Researcher: An arginine stands out on a helix of bacterial D-aminoacyl-tRNA deacylase, offering both a long aliphatic stem and a charged tip. Its surroundings form the site for an antibody Fv, whose chains are each numbered sequentially.

The target is: MKIVVQRSLQSSVTVNNEVVGTIPKGMVLLVCMEKSDTDQSVQKAAEKILNLRIFSDSEGRMNENISKSGGEILAVSQFTLSWPGKKGNRPSFDNSMEPELANNFFEKFCNLLERSIVVKKGIFGENMQVTIGNDGPVTFFLEF

The starting Fv is: VH: EVQLVESGGGLVQPGGSLRLSCAASEFTLSDYAISWVRQAPGKGLEWVSVIAIAGQTKYADSVKGRFTISRDSSKNTLYLQMNSLRAEDTAVYYCARADQLDGMDYWGQGTLVTVSS VL: DIQMTQPPSPLFASVGDRVTITCRASQSILLELAWYQQKPGKAPKLLIYKADNLQSGVPSRFSGSGSETEFTLTISSLQPDDFATYYCQQYLTLRDTFGQGTKVEIK

Backbone model:
Amino acid sequence: MKIVVQRSLQSSVTVNNEVVGTIPKGMVLLVCMEKSDTDQSVQKAAEKILNLRIFSDSEGRMNENISKSGGEILAVSQFTLSWPGKKGNRPSFDNSMEPELANNFFEKFCNLLERSIVVKKGIFGENMQVTIGNDGPVTFFLEF
Amino acid sequence: EVQLVESGGGLVQPGGSLRLSCAASEFTLSDYAISWVRQAPGKGLEWVSVIAIAGQTKYADSVKGRFTISRDSSKNTLYLQMNSLRAEDTAVYYCARADQLDGMDYWGQGTLVTVSS
Amino acid sequence: DIQMTQPPSPLFASVGDRVTITCRASQSILLELAWYQQKPGKAPKLLIYKADNLQSGVPSRFSGSGSETEFTLTISSLQPDDFATYYCQQYLTLRDTFGQGTKVEIK
């Protein structure tokens, strides 16, 4: 399971010229489910995201998690993260989980987050325009 | 010790309204997800509504648009505003506290709502 | 919504019996399942959380097992106090759902 985390100000997802998800601040998550992923991968990922200390405290240090910062999560499925990029120039997504199963795992991941934080989502399988107000910039690539 | 005490139940005509209260003691309501769960006479448990830690609300389809869950931090009290009541809303209404990682560990005693002509 | 299915009620048993109650989810709920005991005129009582964790103060004759879609509550040696109705509940989603309940009655 691969996640790109971007600390975010205002961010949104648009489908067919309509905003389908927006957050004023928090994190944007680009989430890839891979063939080897399990329910344990999803549980570990959700726990890590909720406890990630990337928000500024009163001293300006990255010490606070998303709950403490009052942020929200914008989660977007991104199967193209499955390509390692080491060979050739045409992307191949052989390690990506089958779409129906990937959607089920993505929803389980979002459900775990939503117990603690407001979660907004894109639309799985649609062409999306994702506007990301990266705050920092601060970006992490995490694997589970 | 942790306690939840429901009140506000009673007899009401179809189309009427009631507001249920759930007073919490020995814990802060906003640190937990708090749910309303109902049980019709001789029937099983039915989830009605939740307010999550971050304040997001969800409703069962059978009550959506008619019921509103809310909380008042200054009174440490949960509310359920029930409008457009129907005969099928007749039940004992429980409030229940849920930890993030646990089930509903504390329940109130329930308050009876009867919707009848 | 995630549907939770329990076996038909009642389940007849005698004191000392090993009692097994099953619960099936319509889709995977990971380990996010709880078991409750309810006696007439009383609020439900949490027995098991996270599928197999015994709540404090619950007798050790109660145990839980399972994951994903298939879950089991077991009473190793039924006691007179255990004649009650048992509910499973998923809490993976904020839209919780309960099984219809399984009543354990004296044979």

How should I read the comparisons?

Modeller: Every structure and binding effect here is a computed estimate that only experiments could confirm. Each design is compared with the parent, the best design up to that point. Your arginine is target R115, within a mostly helical site.

Researcher: Light-chain L92, in CDR-L3, rests against target N111 and L112. What does L92F do?

Modeller: The modelled interaction gets much weaker. No reliable pose emerges, so the new contacts are unknown. The rigid ring may be too bulky for a spot that accommodates leucine.

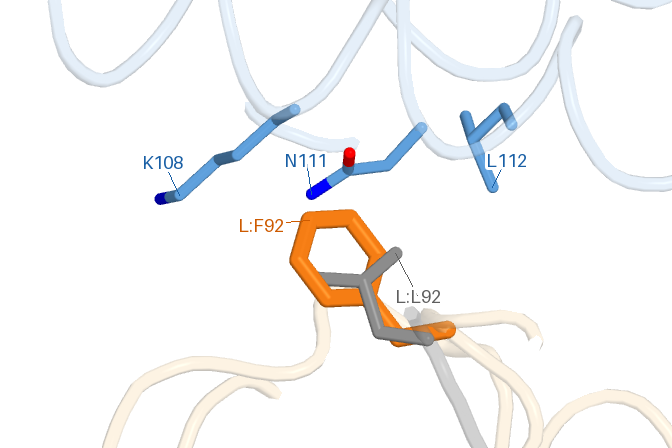
Light-chain L92F, with the old side chain in gray, the new one in orange, and target K108, N111 and L112 in blue. In every panel, a dashed line is a polar contact in that particular model; the text goes by what most predictions agree on, which may be fewer bonds.

Researcher: In the same loop, light-chain L94 lies against target E114 and R115. How about L94I?

Modeller: It is disfavored by the calculation, and the binding geometry becomes uncertain. Since size and hydrophobicity hardly change, I suspect that branching next to the backbone fits less well here.

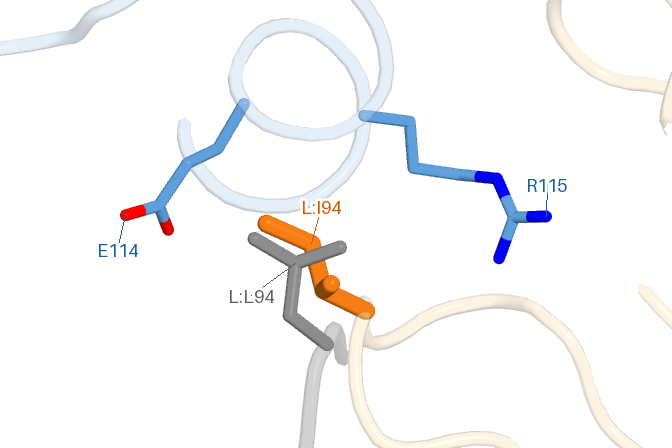
Light-chain L94I beside target E114 and R115.

Researcher: Heavy-chain A98, in CDR-H3, has no consistent target contact. What happens with A98D?

Modeller: That replacement is predicted to be deleterious. The complex cannot be placed with confidence, but a carboxylate at the base of the loop might be poorly solvated or disturb its shape.

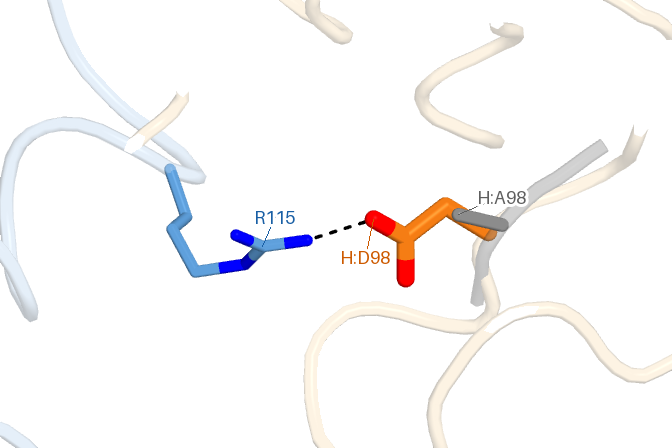
Heavy-chain A98D, shown with target R115.

Researcher: Heavy-chain A33, in CDR-H1, also lacks a lasting contact. And A33L?

Modeller: The modelled interaction gets stronger, and this design becomes the parent. The leucine reaches target R115, probably filling space that alanine leaves empty. Heavy-chain I53 and Q56 also gain contacts with target S116 and V118, respectively, and the backbone of heavy-chain D99 hydrogen-bonds to R115.

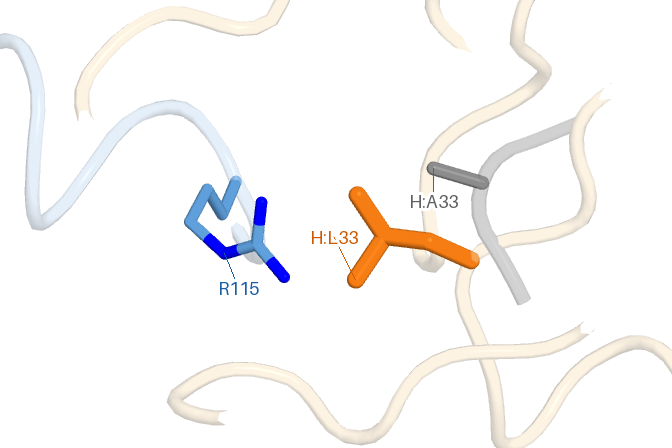
Heavy-chain A33L, shown with target R115.

Researcher: With heavy-chain L33 now against target R115, what does L33W give?

Modeller: It is strongly disfavored by the calculation, so leucine stays. There is no trustworthy pose to inspect. Taken together, the variants suggest a size window, with alanine too short to reach and tryptophan too large to fit.

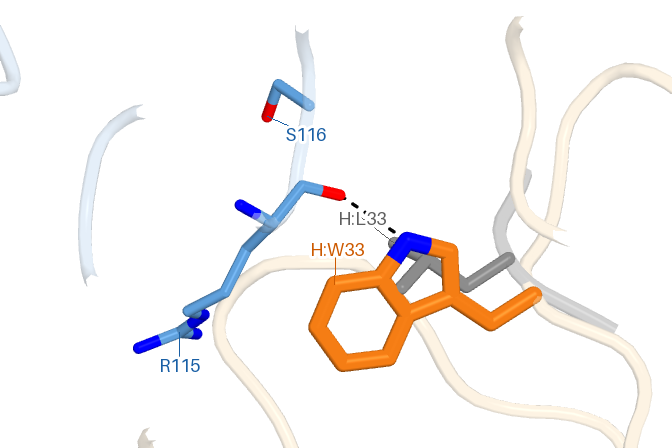
Heavy-chain L33W near target R115 and S116.

Researcher: Heavy-chain M104, in CDR-H3, makes no regular contact with the target. How does M104F fare?

Modeller: It is predicted to be beneficial and is carried forward. Phenylalanine makes no regular contact either, but other residues shift. Heavy-chain I53 gains a backbone-to-backbone hydrogen bond with target R115, while heavy-chain Q100 and L101 settle against target L50 and L112, respectively. The hydrogen bonds from heavy-chain D99 to target R115 and from heavy-chain Q100 to target S116 disappear. The ring plausibly acts indirectly, supporting the loop from behind.

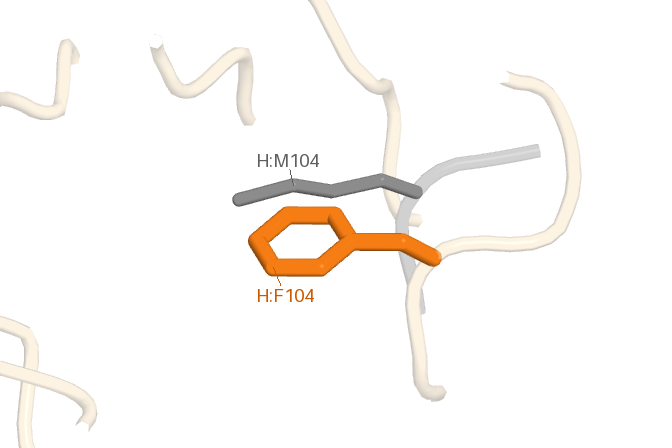
Heavy-chain M104F, with no target residue near enough to be drawn.

Researcher: Light-chain S28, in CDR-L1, hydrogen-bonds to target K108 through both backbone and side chain. What of S28L?

Modeller: The modelled interaction gets weaker. Leucine only grazes K108, and the lost hydrogen bonds are the likely cost. Light-chain L94 gains contact with target E114, and light-chain framework residue E68 is no longer close to the like charge of target D39, but these changes apparently do not compensate.

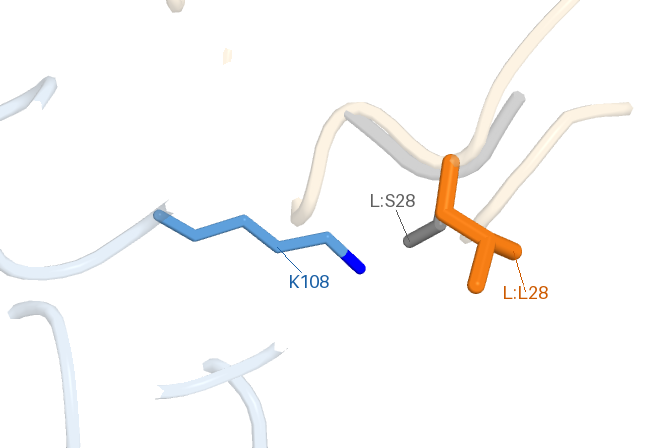
Light-chain S28L beside target K108.

Researcher: Light-chain L31, also in CDR-L1, touches target Q43. What is the effect of L31F?

Modeller: It is predicted to be neutral, so the parent stands. The ring spreads across target D39, Q40 and Q43, and heavy-chain D99 regains its backbone bond to target R115. However, heavy-chain Q100 and L101 leave target L50 and L112, and light-chain L30 leaves target V42. The gains and losses seem to cancel.

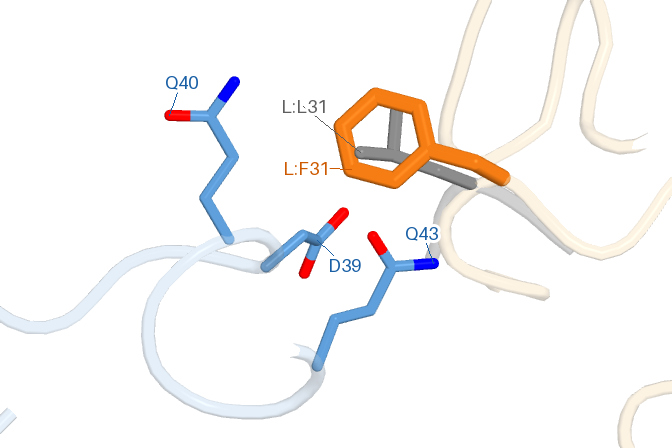
Light-chain L31F with target D39, Q40 and Q43.

Researcher: Heavy-chain Q100, in CDR-H3, leans on target L50, and its backbone hydrogen-bonds to target R115. What follows from Q100D?

Modeller: The calculation disfavors it heavily. Aspartate keeps the backbone bond and adds a hydrogen bond to target S116, and light-chain L94 picks up target E114. But the L50 contact goes, along with the heavy-chain I53 backbone bond to R115 and the heavy-chain Q56 contact with target V118. A short, charged side chain probably suits this partly nonpolar spot poorly, and the disturbance appears to spread to CDR-H2.

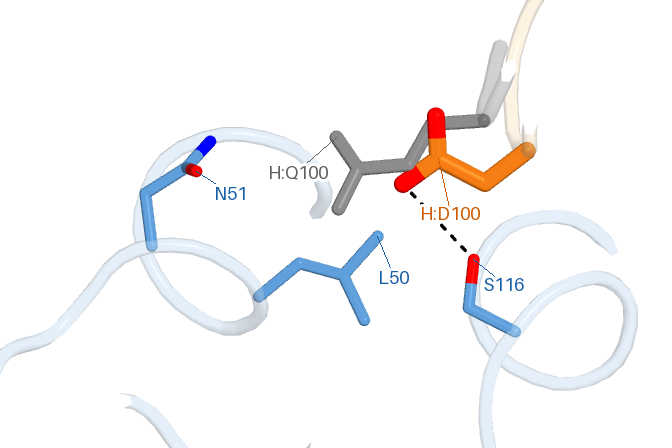
Heavy-chain Q100D with target L50, N51 and S116.

Researcher: Light-chain Y91, in CDR-L3, lies against target R115 and hydrogen-bonds to it through the backbone. What about Y91A?

Modeller: The modelled interaction is about unchanged, and the parent keeps tyrosine. Alanine retains only the backbone bond, and heavy-chain I53, Q100 and D102 lose their backbone bonds to R115. Meanwhile, light-chain L31 meets target Q40, and light-chain E32 and K50 meet target Q43. A shift toward that helix may offset the losses around the arginine.

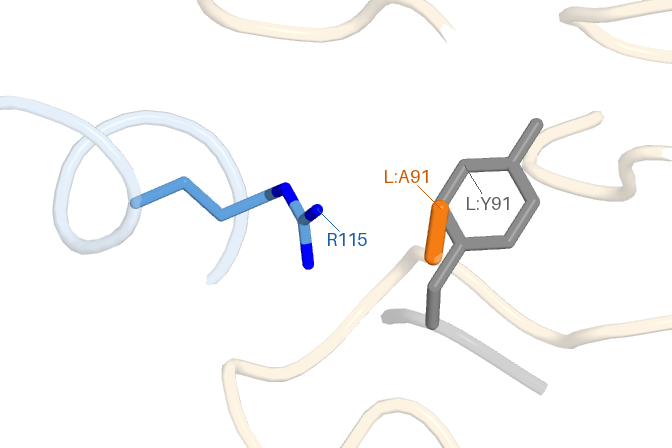
Light-chain Y91A beside target R115.

Researcher: Light-chain E32, in CDR-L1, hydrogen-bonds to target Q43 and touches target L112. How does E32M compare?

Modeller: This design is favored by the calculation and becomes the parent. Methionine keeps the L112 contact and gives up the hydrogen bond, while light-chain K50, in CDR-L2, forms a salt bridge with target E47. A nonpolar side chain is probably a better neighbor for leucine, and removing the acid may free the lysine to pair with the target.

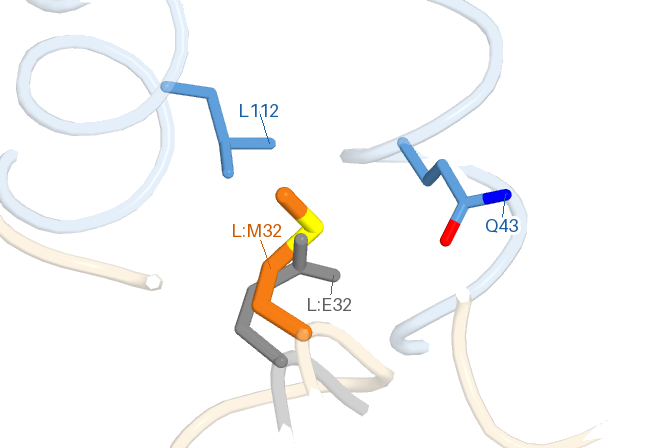
Light-chain E32M with target Q43 and L112.

Researcher: Heavy-chain Q56, in CDR-H2, hydrogen-bonds to the backbone of target E114 and I117 and contacts target V118. What does Q56K change?

Modeller: The prediction is neutral, and glutamine stays. Lysine trades those contacts for a salt bridge with E114. Elsewhere, heavy-chain A54 loses its backbone bond with target S116, light-chain S28 loses a hydrogen bond to target K108, and light-chain L30 comes off target L112. The new charge pair seems only to repay what is lost.

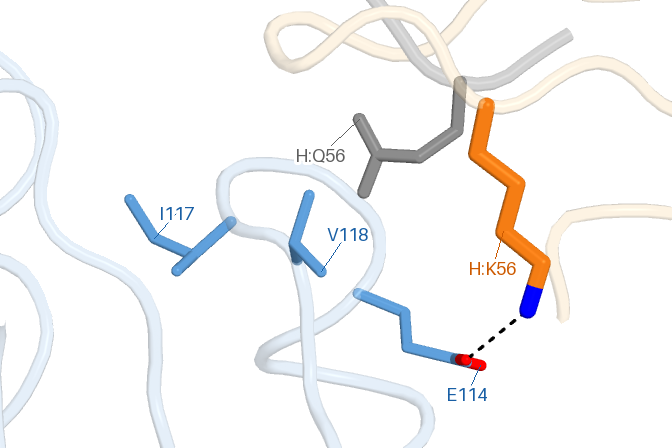
Heavy-chain Q56K with target E114, I117 and V118.

Researcher: In this parent, light-chain L94 rests on target R115. And L94K?

Modeller: A weaker modelled interaction results. Lysine forms a salt bridge with target E114, but leaves R115, and light-chain L30 loses target L112. The charge pair is apparently worth less than the nonpolar contacts it displaces.

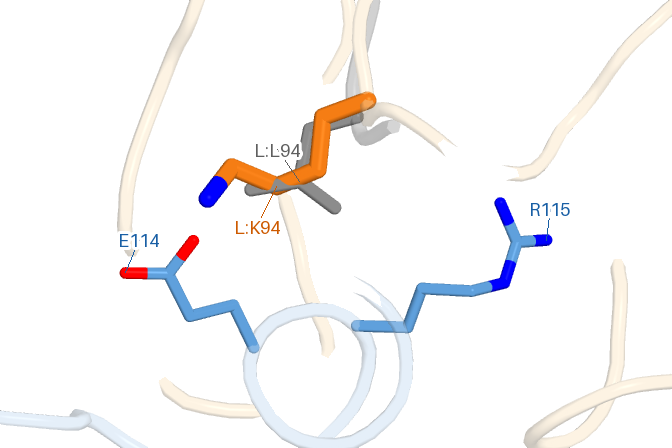
Light-chain L94K beside target E114 and R115.

Researcher: Starting from that same light-chain leucine against target R115, what does L94P do?

Modeller: It is predicted to be severely deleterious. Proline holds no persistent target contact, and heavy-chain A52 also comes away from R115. Its ring probably lacks the reach and may distort the loop. With isoleucine and lysine disfavored too, leucine's particular shape seems to matter.

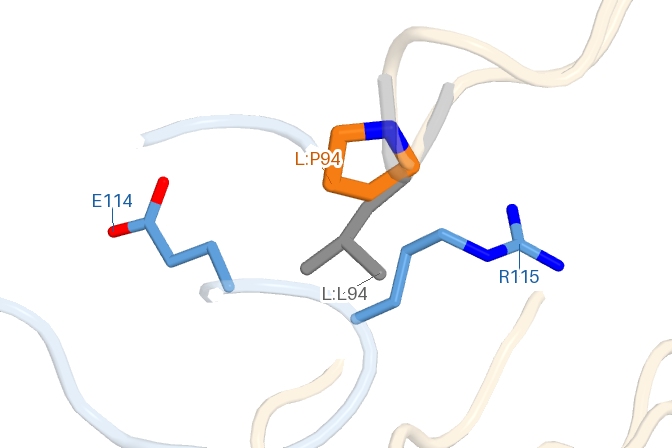
Light-chain L94P, shown with target E114 and R115.

Researcher: Which design comes out best overall?

Modeller: The one combining heavy-chain A33L/M104F with light-chain E32M. The calculation favors it over the start by a wide margin, and its interface is predicted with confidence.

Its sequence is: VH: EVQLVESGGGLVQPGGSLRLSCAASEFTLSDYLISWVRQAPGKGLEWVSVIAIAGQTKYADSVKGRFTISRDSSKNTLYLQMNSLRAEDTAVYYCARADQLDGFDYWGQGTLVTVSS VL: DIQMTQPPSPLFASVGDRVTITCRASQSILLMLAWYQQKPGKAPKLLIYKADNLQSGVPSRFSGSGSETEFTLTISSLQPDDFATYYCQQYLTLRDTFGQGTKVEIK

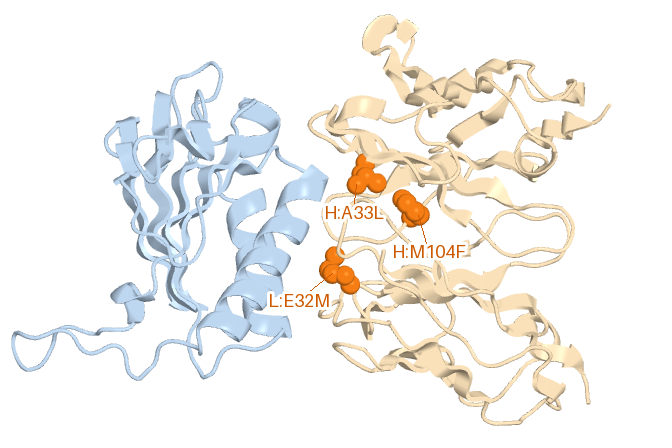
The whole final complex, with the target in pale blue, the binder in pale orange, and the side chains that differ from the start as orange spheres.

Researcher: So what does this target want from a binder?

Modeller: The predictions favor a close-fitting enclosure for target R115. Heavy-chain L33 and A52 and light-chain Y91 and L94 line it, light-chain D96 pairs with the charge, and backbone hydrogen bonds complete it. Leucine is the preferred residue among those compared at heavy-chain 33 and light-chain 94, whereas the ring of light-chain Y91 appears dispensable.

Around target L112, they favor aliphatic or similarly flexible nonpolar side chains: light-chain L30, M32 and L92 and heavy-chain L101, with heavy-chain F104 probably helping indirectly. Polar partners belong at light-chain S28 for target K108, light-chain K50 for target E47, and heavy-chain Q100, which lies against target L50 while hydrogen-bonding to target N51. Heavy-chain 56 accepts glutamine or lysine.

The predictions argue against large rings at heavy-chain 33 and light-chain 92, aspartate at heavy-chain 98 or 100, leucine in place of light-chain S28, and giving up light-chain L94's fit against the arginine, even for a salt bridge.